# Editing a minibinder against a gas vesicle protein

## The starting design

The starting design was a 92-residue minibinder that laid its second and third helices against a gas vesicle protein from Eubacteriales. All structures and binding effects described here were inferred by computation, not observed experimentally.

Target sequence: MGVVDVVRATEDFFRVVLNKDTSVIAVVPTEDGWNVRAEVIEDIEYLRERAKDDVVALYEVRLDRLLNILGFDRIDMRERDDFGSKG

Starting binder: SIIREVRRESRRVMREIEELAKRGENEKAVQAAARFLARLDEIQNDLRAAGASKDPLDEVARNMRIFIRLFNEAKRGDAAGVIETVREALAQ

In silico complex, binder last:
């Protein structure tokens, strides 16, 4: 069971559970399965347009060896300026 | 309080999921678990943004673990697992 399967399982979970598209940015094997980091773009642009266009949430997701989701947490939230040129 | 509201909604949704699983309506049970997980995630994020204390955050985290378990059990059609999980959670 490879990285592509882990990425797909994570993306499917976020679509089904959070109704959000995700971009997986890291997959790390663990003793129990996998730790995955995924970015989600929050669509809050209308109410926060004076700050940035989008807010990016970083999630950490744990999966077991059978690709069941064991847990997920939002570990960071930032304005999407992509290159850190704005504060 | 937000803790009491989360517990009330959690119990209602757990019973709904249990009934759906007993009837073999696994896709509906998955969707009910998923909707509540999305709600729990929103509540957790709101509490963190507001600087909430540990108690409401712990209650939300506990419920997320329960509903992740229910989500996985329903997804694989494990009605016995769903029933056991709900029974354990409601006993607390």
């Amino acid at each position: 069971m490879g990285v592509v399967d882990v990425v797909r399982a994570t993306e499917d979970f976020f679509r089904v559970v959070l109704n959000k598209d995700t971009s997986v940015i890291a997959v790390v094997p663990t003793e129990d399965g996998w730790n995955v980091r995924a970015e989600v773009i929050e669509d809050i642009e209308y109410l926060r347009e004076r700050a940035k266009d989008d807010v990016v949430a970083l999630y950490e997701v744990r999966l077991d060896r059978l690709l069941n989701i064991l847990g997920f947490d939002r570990i960071d939230m930032r304005e999407r300026d992509d290159f850190g040129s704005k504060g | 309080s937000i803790i009491r509201e989360v517990r009330r909604e959690s119990r209602r949704v757990m019973r709904e999921i249990e009934e759906l699983a007993k009837r073999g309506e696994n896709e509906k049970a998955v969707q009910a678990a998923a909707r509540f997980l999305a709600r729990l995630d929103e509540i957790q994020n709101d509490l963190r943004a507001a600087g909430a204390s540990k108690d409401p955050l712990d209650e939300v985290a506990r419920n997320m673990r329960i509903f992740i378990r229910l989500f996985n059990e329903a997804k694989r059609g494990d009605a016995a697992g769903v029933i056991e999980t709900v029974r354990e959670a409601l006993a607390q």

On binder helix 2, Ala34 and Leu37 met a helical patch around target Val17, Asp41 hydrogen-bonded to target Tyr59, and Asn45 and Arg48 engaged target Arg74 and Asp73. On helix 3, Met64 and Ile68 rested on the strand carrying target Phe72, Phe71 covered target Phe13, Val16 and Val17, and Asn72 reached a target loop.

Each candidate was made from the best binder so far, called the template, and compared with it. Edits always refer to binder residues.

## Leu37Tyr + Arg76Gln

Leu37 lay against target Val17, while Arg76 only grazed target Asn68. The candidate was predicted to bind much more weakly and had no reliable placement on the target. Tyrosine may have been too bulky, though neither edit was tested alone.

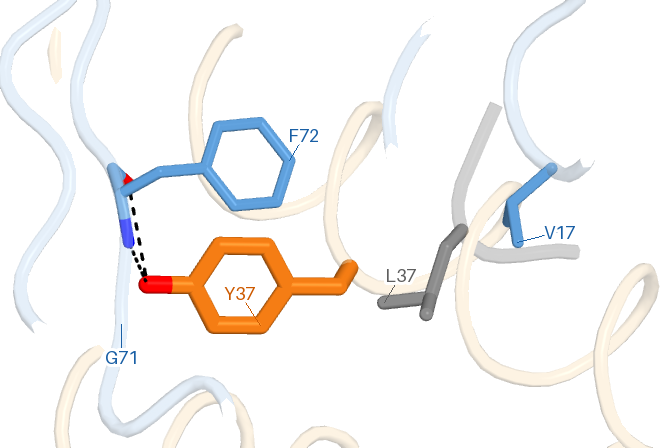
Leu37Tyr near target Val17, Gly71 and Phe72, with the old side chain gray, the new one orange and target residues blue. Throughout, dashed lines are the polar contacts of just the one model drawn; a bond that most other predictions lack is treated as absent in the text.

## Phe71Met + Asn72Arg

Phe71 covered target Phe13, Val16 and Val17, and Asn72 hydrogen-bonded to the backbone of target Ile69. The modelled interaction got far weaker. No dependable pose emerged, perhaps because a flat ring and a short polar group both gave way to flexible chains.

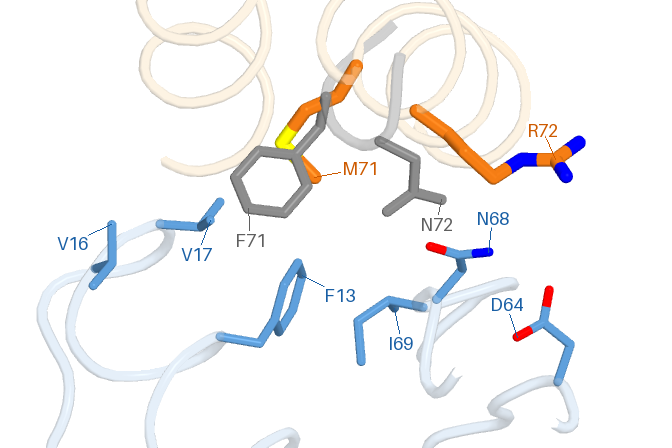
Phe71Met + Asn72Arg beside target Phe13, Val16, Val17, Asn68 and Ile69.

## Ala34Leu + Arg48Glu

Ala34 touched target Val16 and Val17, while Arg48 formed a salt bridge with target Asp73 and a hydrogen bond to the backbone of target Arg74. This pair came out far behind in the prediction, with its docking uncertain. Crowding by leucine and repulsion between glutamate and target Asp73 were both plausible causes.

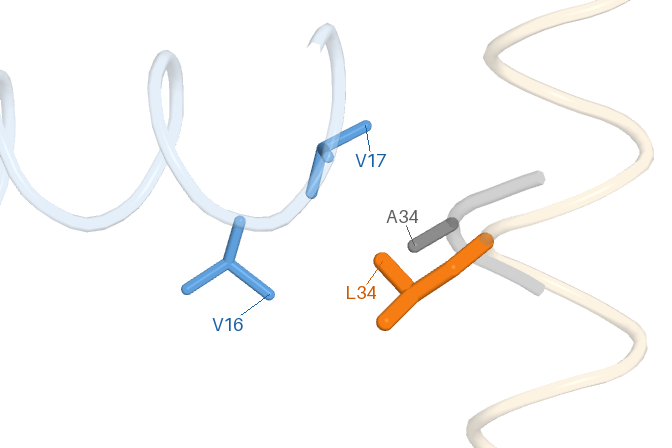
Ala34Leu next to target Val16 and Val17.

## Phe71Ile

Here only the ring spanning target Phe13, Val16 and Val17 was replaced. Predicted binding fell sharply, and the binder could not be placed with confidence. Isoleucine is hydrophobic too, which suggested that the ring's reach and shape mattered.

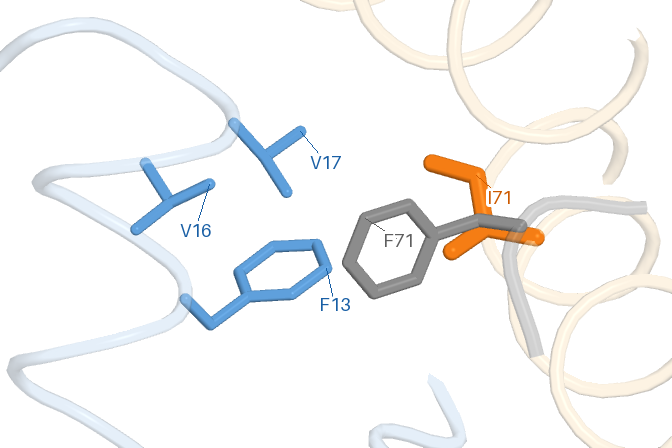
Phe71Ile with target Phe13, Val16 and Val17.

## Asn45Gly

Asn45 leaned on target Arg74 and hydrogen-bonded to it. The modelled interaction got weaker, and the pose was unresolved. Glycine offers no side chain for that contact and may also have loosened helix 2.

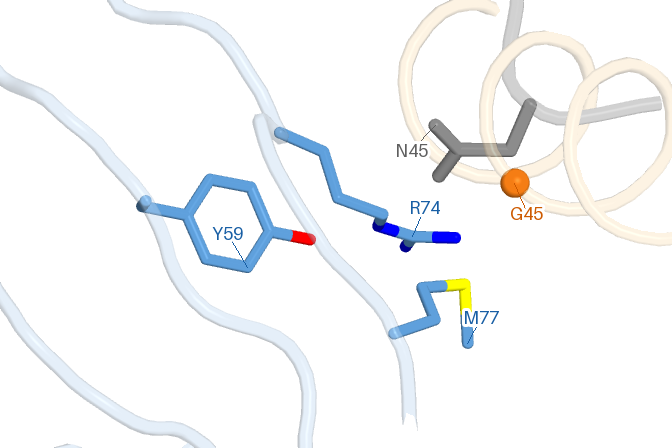
Asn45Gly near target Tyr59, Arg74 and Met77.

## Leu37Trp + Ile68Gln

Leu37 contacted target Val17, and Ile68 lay along target Ile69, Leu70, Gly71 and Phe72. The prediction put this candidate far behind, without a trustworthy complex. Either a large indole in limited space or a polar amide on a hydrophobic surface could have been responsible.

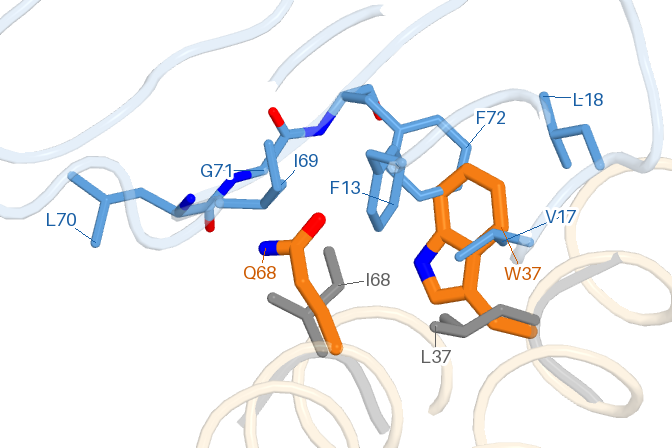
Leu37Trp + Ile68Gln overlaid on the template's pose, near target Val17, Ile69, Leu70 and Phe72.

## Ala38His + Leu70Ile

Ala38 only just reached target Val17 and Leu18, and binder Leu70 had no lasting target contact. The candidate was predicted to bind much more tightly and became the template, carrying both edits forward.

His38 packed against target Val17 and Leu18 and hydrogen-bonded to that valine's backbone, while Ile70 still made no steady contact. Elsewhere, Asn72 gained packing with target Asn68, Leu37 lost its packing with target Val17, and Ile68 lost that with target Ile69. Histidine plausibly filled an underused space and added a polar anchor, but an indirect contribution from Ile70 could not be excluded.

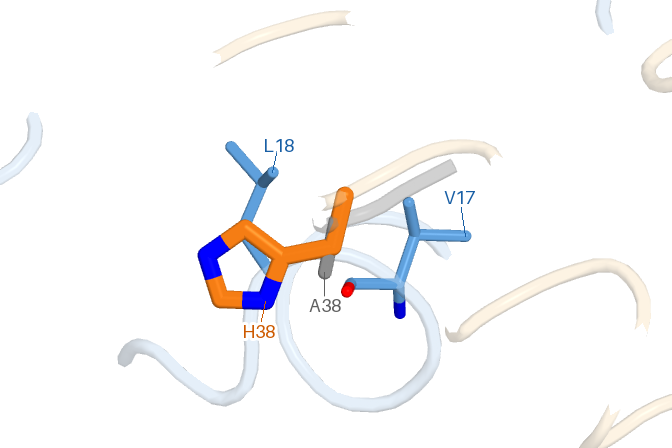
Ala38His beside target Val17 and Leu18.

## Leu37Tyr + Arg48Gln

In the new template, Leu37 brushed target Val17 and Phe72, and Arg48 paired with target Asp73. The modelled interaction became much weaker, with no settled pose. Glutamine cannot form the salt bridge, and tyrosine may again have been too large.

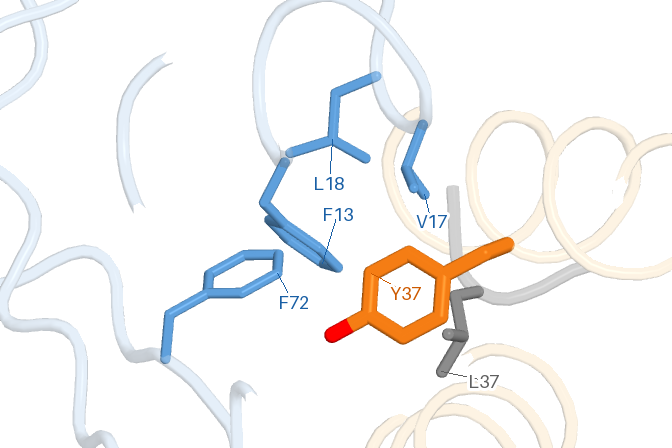
Leu37Tyr among target Phe13, Val17, Leu18 and Phe72.

## Asp41Val + Asn72Ile

Asp41 sat against target Leu18, Tyr59 and Phe72, hydrogen-bonding to the tyrosine. Asn72 touched target Asn68 and bonded to the backbone of target Ile69. Much weaker binding was predicted, and no clear arrangement was found. Neither new side chain can hydrogen-bond, a likely cost at one or both sites.

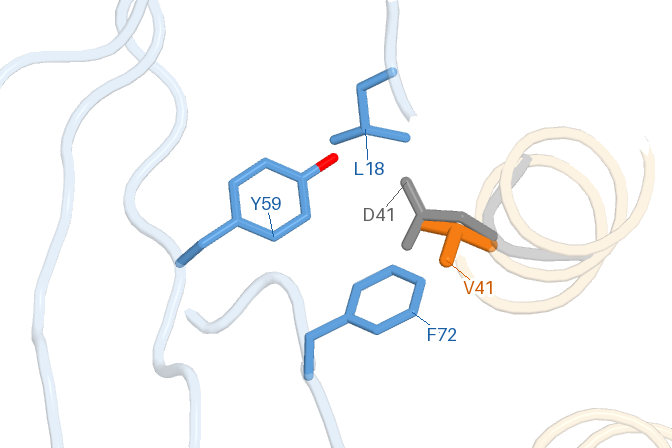
Asp41Val superimposed on the template's pose, with target Leu18, Tyr59 and Phe72.

## Phe71Tyr

This edit added a hydroxyl to the ring covering target Phe13, Val16 and Val17. The candidate came out far behind in the prediction. Tyr71 kept target Phe13 and Val17 but lost Val16, and binder His38 lost its backbone hydrogen bond. Accommodating the hydroxyl may have shifted the binder on this nonpolar patch.

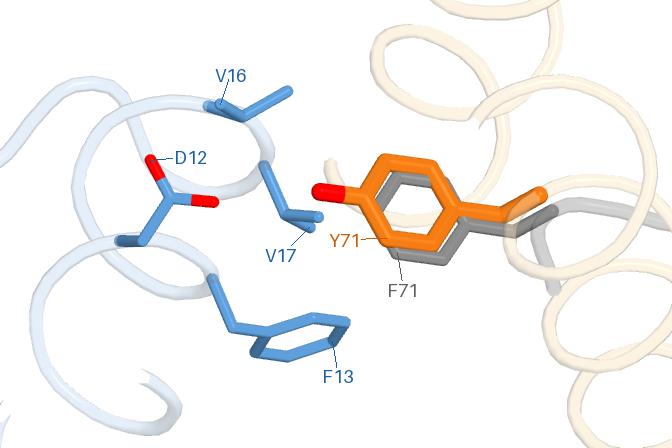
Phe71Tyr near target Asp12, Phe13, Val16 and Val17.

## Ile68Thr + Asn72Asp

Ile68 rested on target Leu70 and Phe72, while Asn72 held the target loop at Asn68 and Ile69. The modelled interaction weakened greatly, leaving the new contacts uncertain. Threonine offers less hydrophobic surface, and aspartate cannot donate a hydrogen bond to a backbone carbonyl, so either might have hurt.

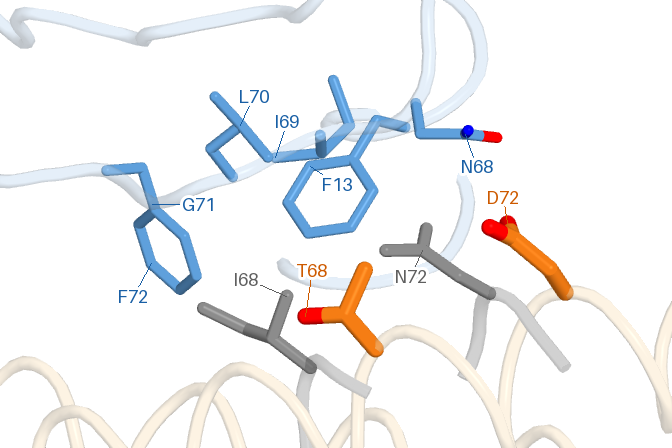
Ile68Thr + Asn72Asp by target Phe13 and the stretch from Asn68 to Phe72.

## Gln44Lys + Phe71Ala

Gln44 made glancing contact with target Asp73, and Phe71 lay over target Phe13, Val16 and Val17. This candidate was predicted to bind far more weakly.

New salt bridges joined Lys44 to target Asp73 and Asp41 to target Lys20. However, Ala71 made no steady contact, Ala34 lost target Val16, and His38 lost both its packing and its hydrogen bond with target Val17. The added charge pairs apparently could not make up for releasing the hydrophobic patch.

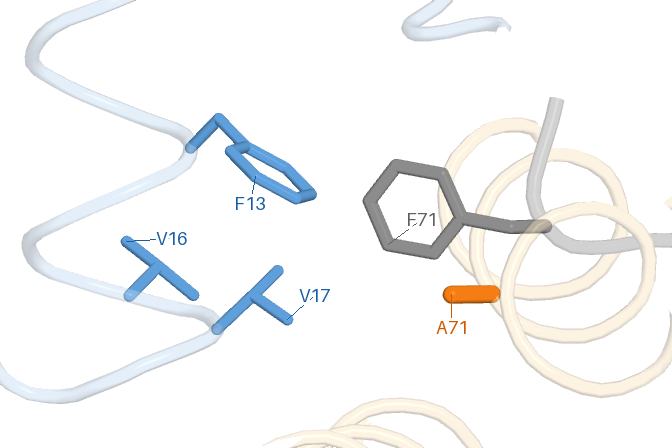
Phe71Ala with target Phe13, Val16 and Val17.

## Asn45Arg + Arg48Lys

Asn45 touched target Arg74, and Arg48 bridged to target Asp73. The pair came out behind in the prediction.

Arg45 formed a salt bridge with target Glu42 and packed against target Arg74 and Met77. Lys48 contacted target Arg74 instead of Asp73, and both it and Gln44 hydrogen-bonded to that arginine's backbone. Leu37 regained target Val17, but His38 lost its hold on that residue and Ala34 lost target Val16. The new polar contacts may have drawn helix 2 out of its earlier fit.

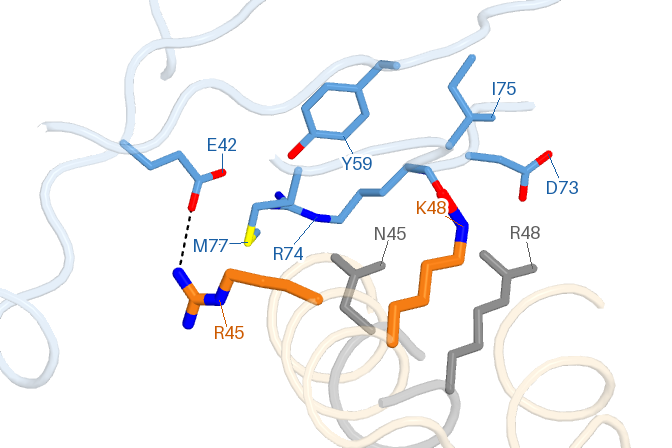
Asn45Arg + Arg48Lys near target Glu42, Asp73, Arg74 and Met77.

## Asp41Gly

Asp41 was tucked against target Leu18, Tyr59 and Phe72, with a hydrogen bond to the tyrosine. Without its side chain, the modelled interaction got much weaker and the pose became unreliable. Lost contacts and a more flexible helix could both have contributed.

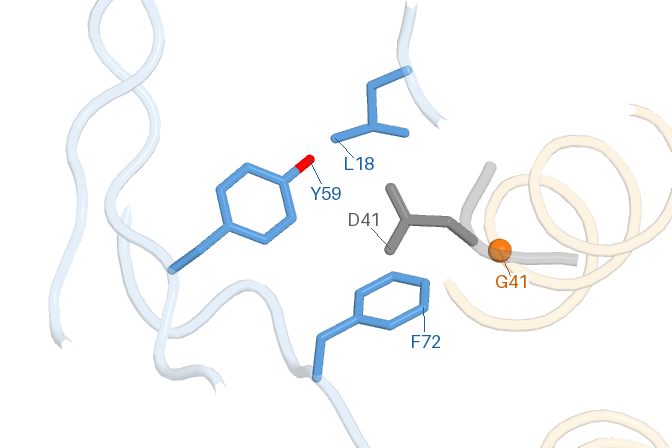
Asp41Gly beside target Leu18, Tyr59 and Phe72.

## Ile68Leu

Ile68, lying on target Leu70 and Phe72, was swapped for its isomer. The candidate came out ahead in the prediction and became the template. Leu68 contacted target Phe13, Ile69, Gly71 and Phe72, and Leu37 again packed against target Val17. Branching farther from the backbone probably suited the space between the target's helix and strand.

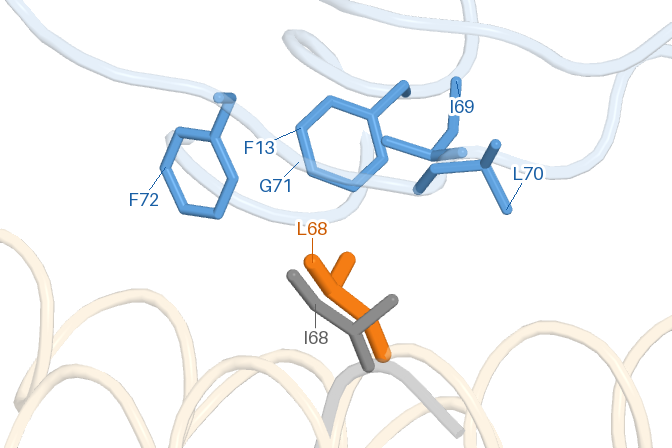
Ile68Leu among target Phe13, Ile69, Leu70, Gly71 and Phe72.

## His38Met

His38 touched target Val17 and Leu18 and hydrogen-bonded to the valine's backbone. With methionine, predicted binding was much weaker. Met38 retained only target Leu18, supporting the idea that histidine's ring and hydrogen bond offered more than bulk alone.

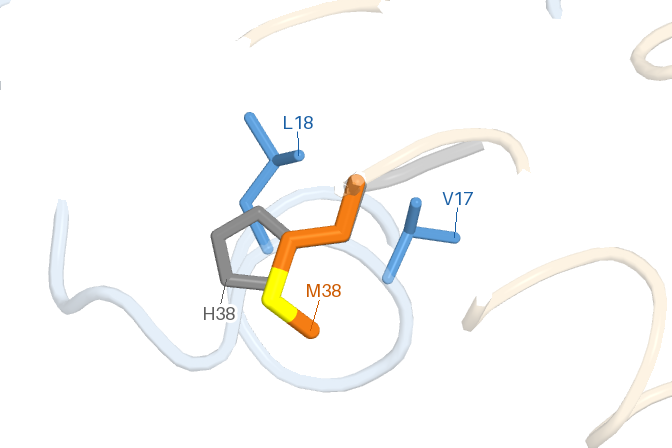
His38Met next to target Val17 and Leu18.

## Phe71Leu

Phe71 still spanned target Phe13, Val16 and Val17. The edit left the candidate far behind in the prediction. Leu71 reached only target Phe13, although Asn45 gained a hydrogen bond to target Arg74. Leucine seemed too small to cover the valines as well.

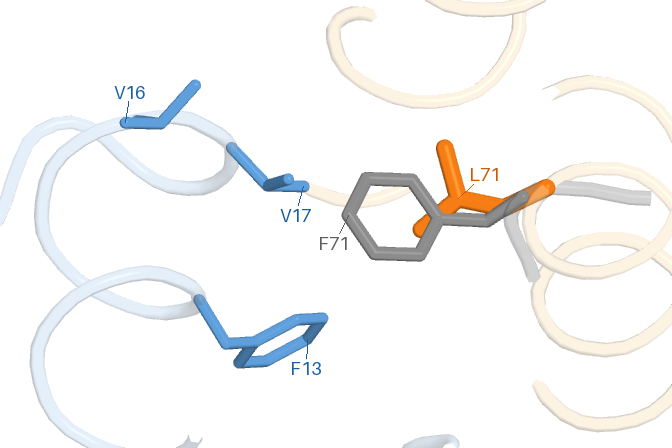
Phe71Leu with target Phe13, Val16 and Val17.

## Asn45Asp + Asn72Leu

Asn45 lay against target Arg74, while Asn72 contacted target Asn68 and bonded to the backbone of target Ile69. The modelled interaction got far weaker, and no convincing pose remained. Leucine's inability to make that bond was one possible cause, but the aspartate's effect could not be separated.

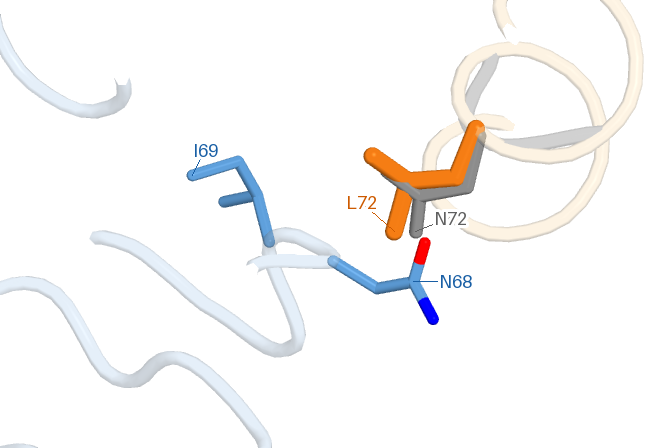
Asn72Leu placed on the template's pose, beside target Asn68 and Ile69.

## The resulting design

The best design overall carried Ala38His + Ile68Leu + Leu70Ile. It was predicted to bind much more tightly than the start, with a confidently modelled interface.

Final binder: SIIREVRRESRRVMREIEELAKRGENEKAVQAAARFLHRLDEIQNDLRAAGASKDPLDEVARNMRIFLRIFNEAKRGDAAGVIETVREALAQ

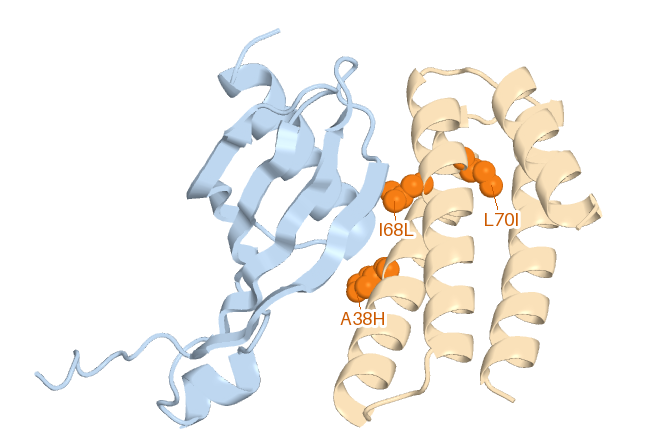
The whole final complex, with the target pale blue, the binder pale orange and the side chains changed from the start as orange spheres.

## What this target wants from a binder

The predictions favored close coverage of target Phe13, Val16, Val17 and Leu18. That meant phenylalanine at binder position 71, where isoleucine, leucine and tyrosine each fell far short, and histidine at 38 for packing plus a backbone hydrogen bond. Leucine was preferred to isoleucine at 68, with binder Ala34, Leu37 and Met64 completing the nonpolar face.

Around that face, the favored design kept Asp41 for target Tyr59, Asn45 for target Arg74, Arg48 for target Asp73 and Asn72 for the backbone of target Ile69. The evidence for binder positions 34, 37, 48 and 72 came only from paired edits, and Met64 was never varied.

Within those limits, the predictions argued against glycine at 41 or 45, extra bulk at 34 or 37, polar residues at 68, and replacing Arg48 or Asn72. They also disfavored gaining peripheral salt bridges at the expense of the contacts around target Val16 and Val17.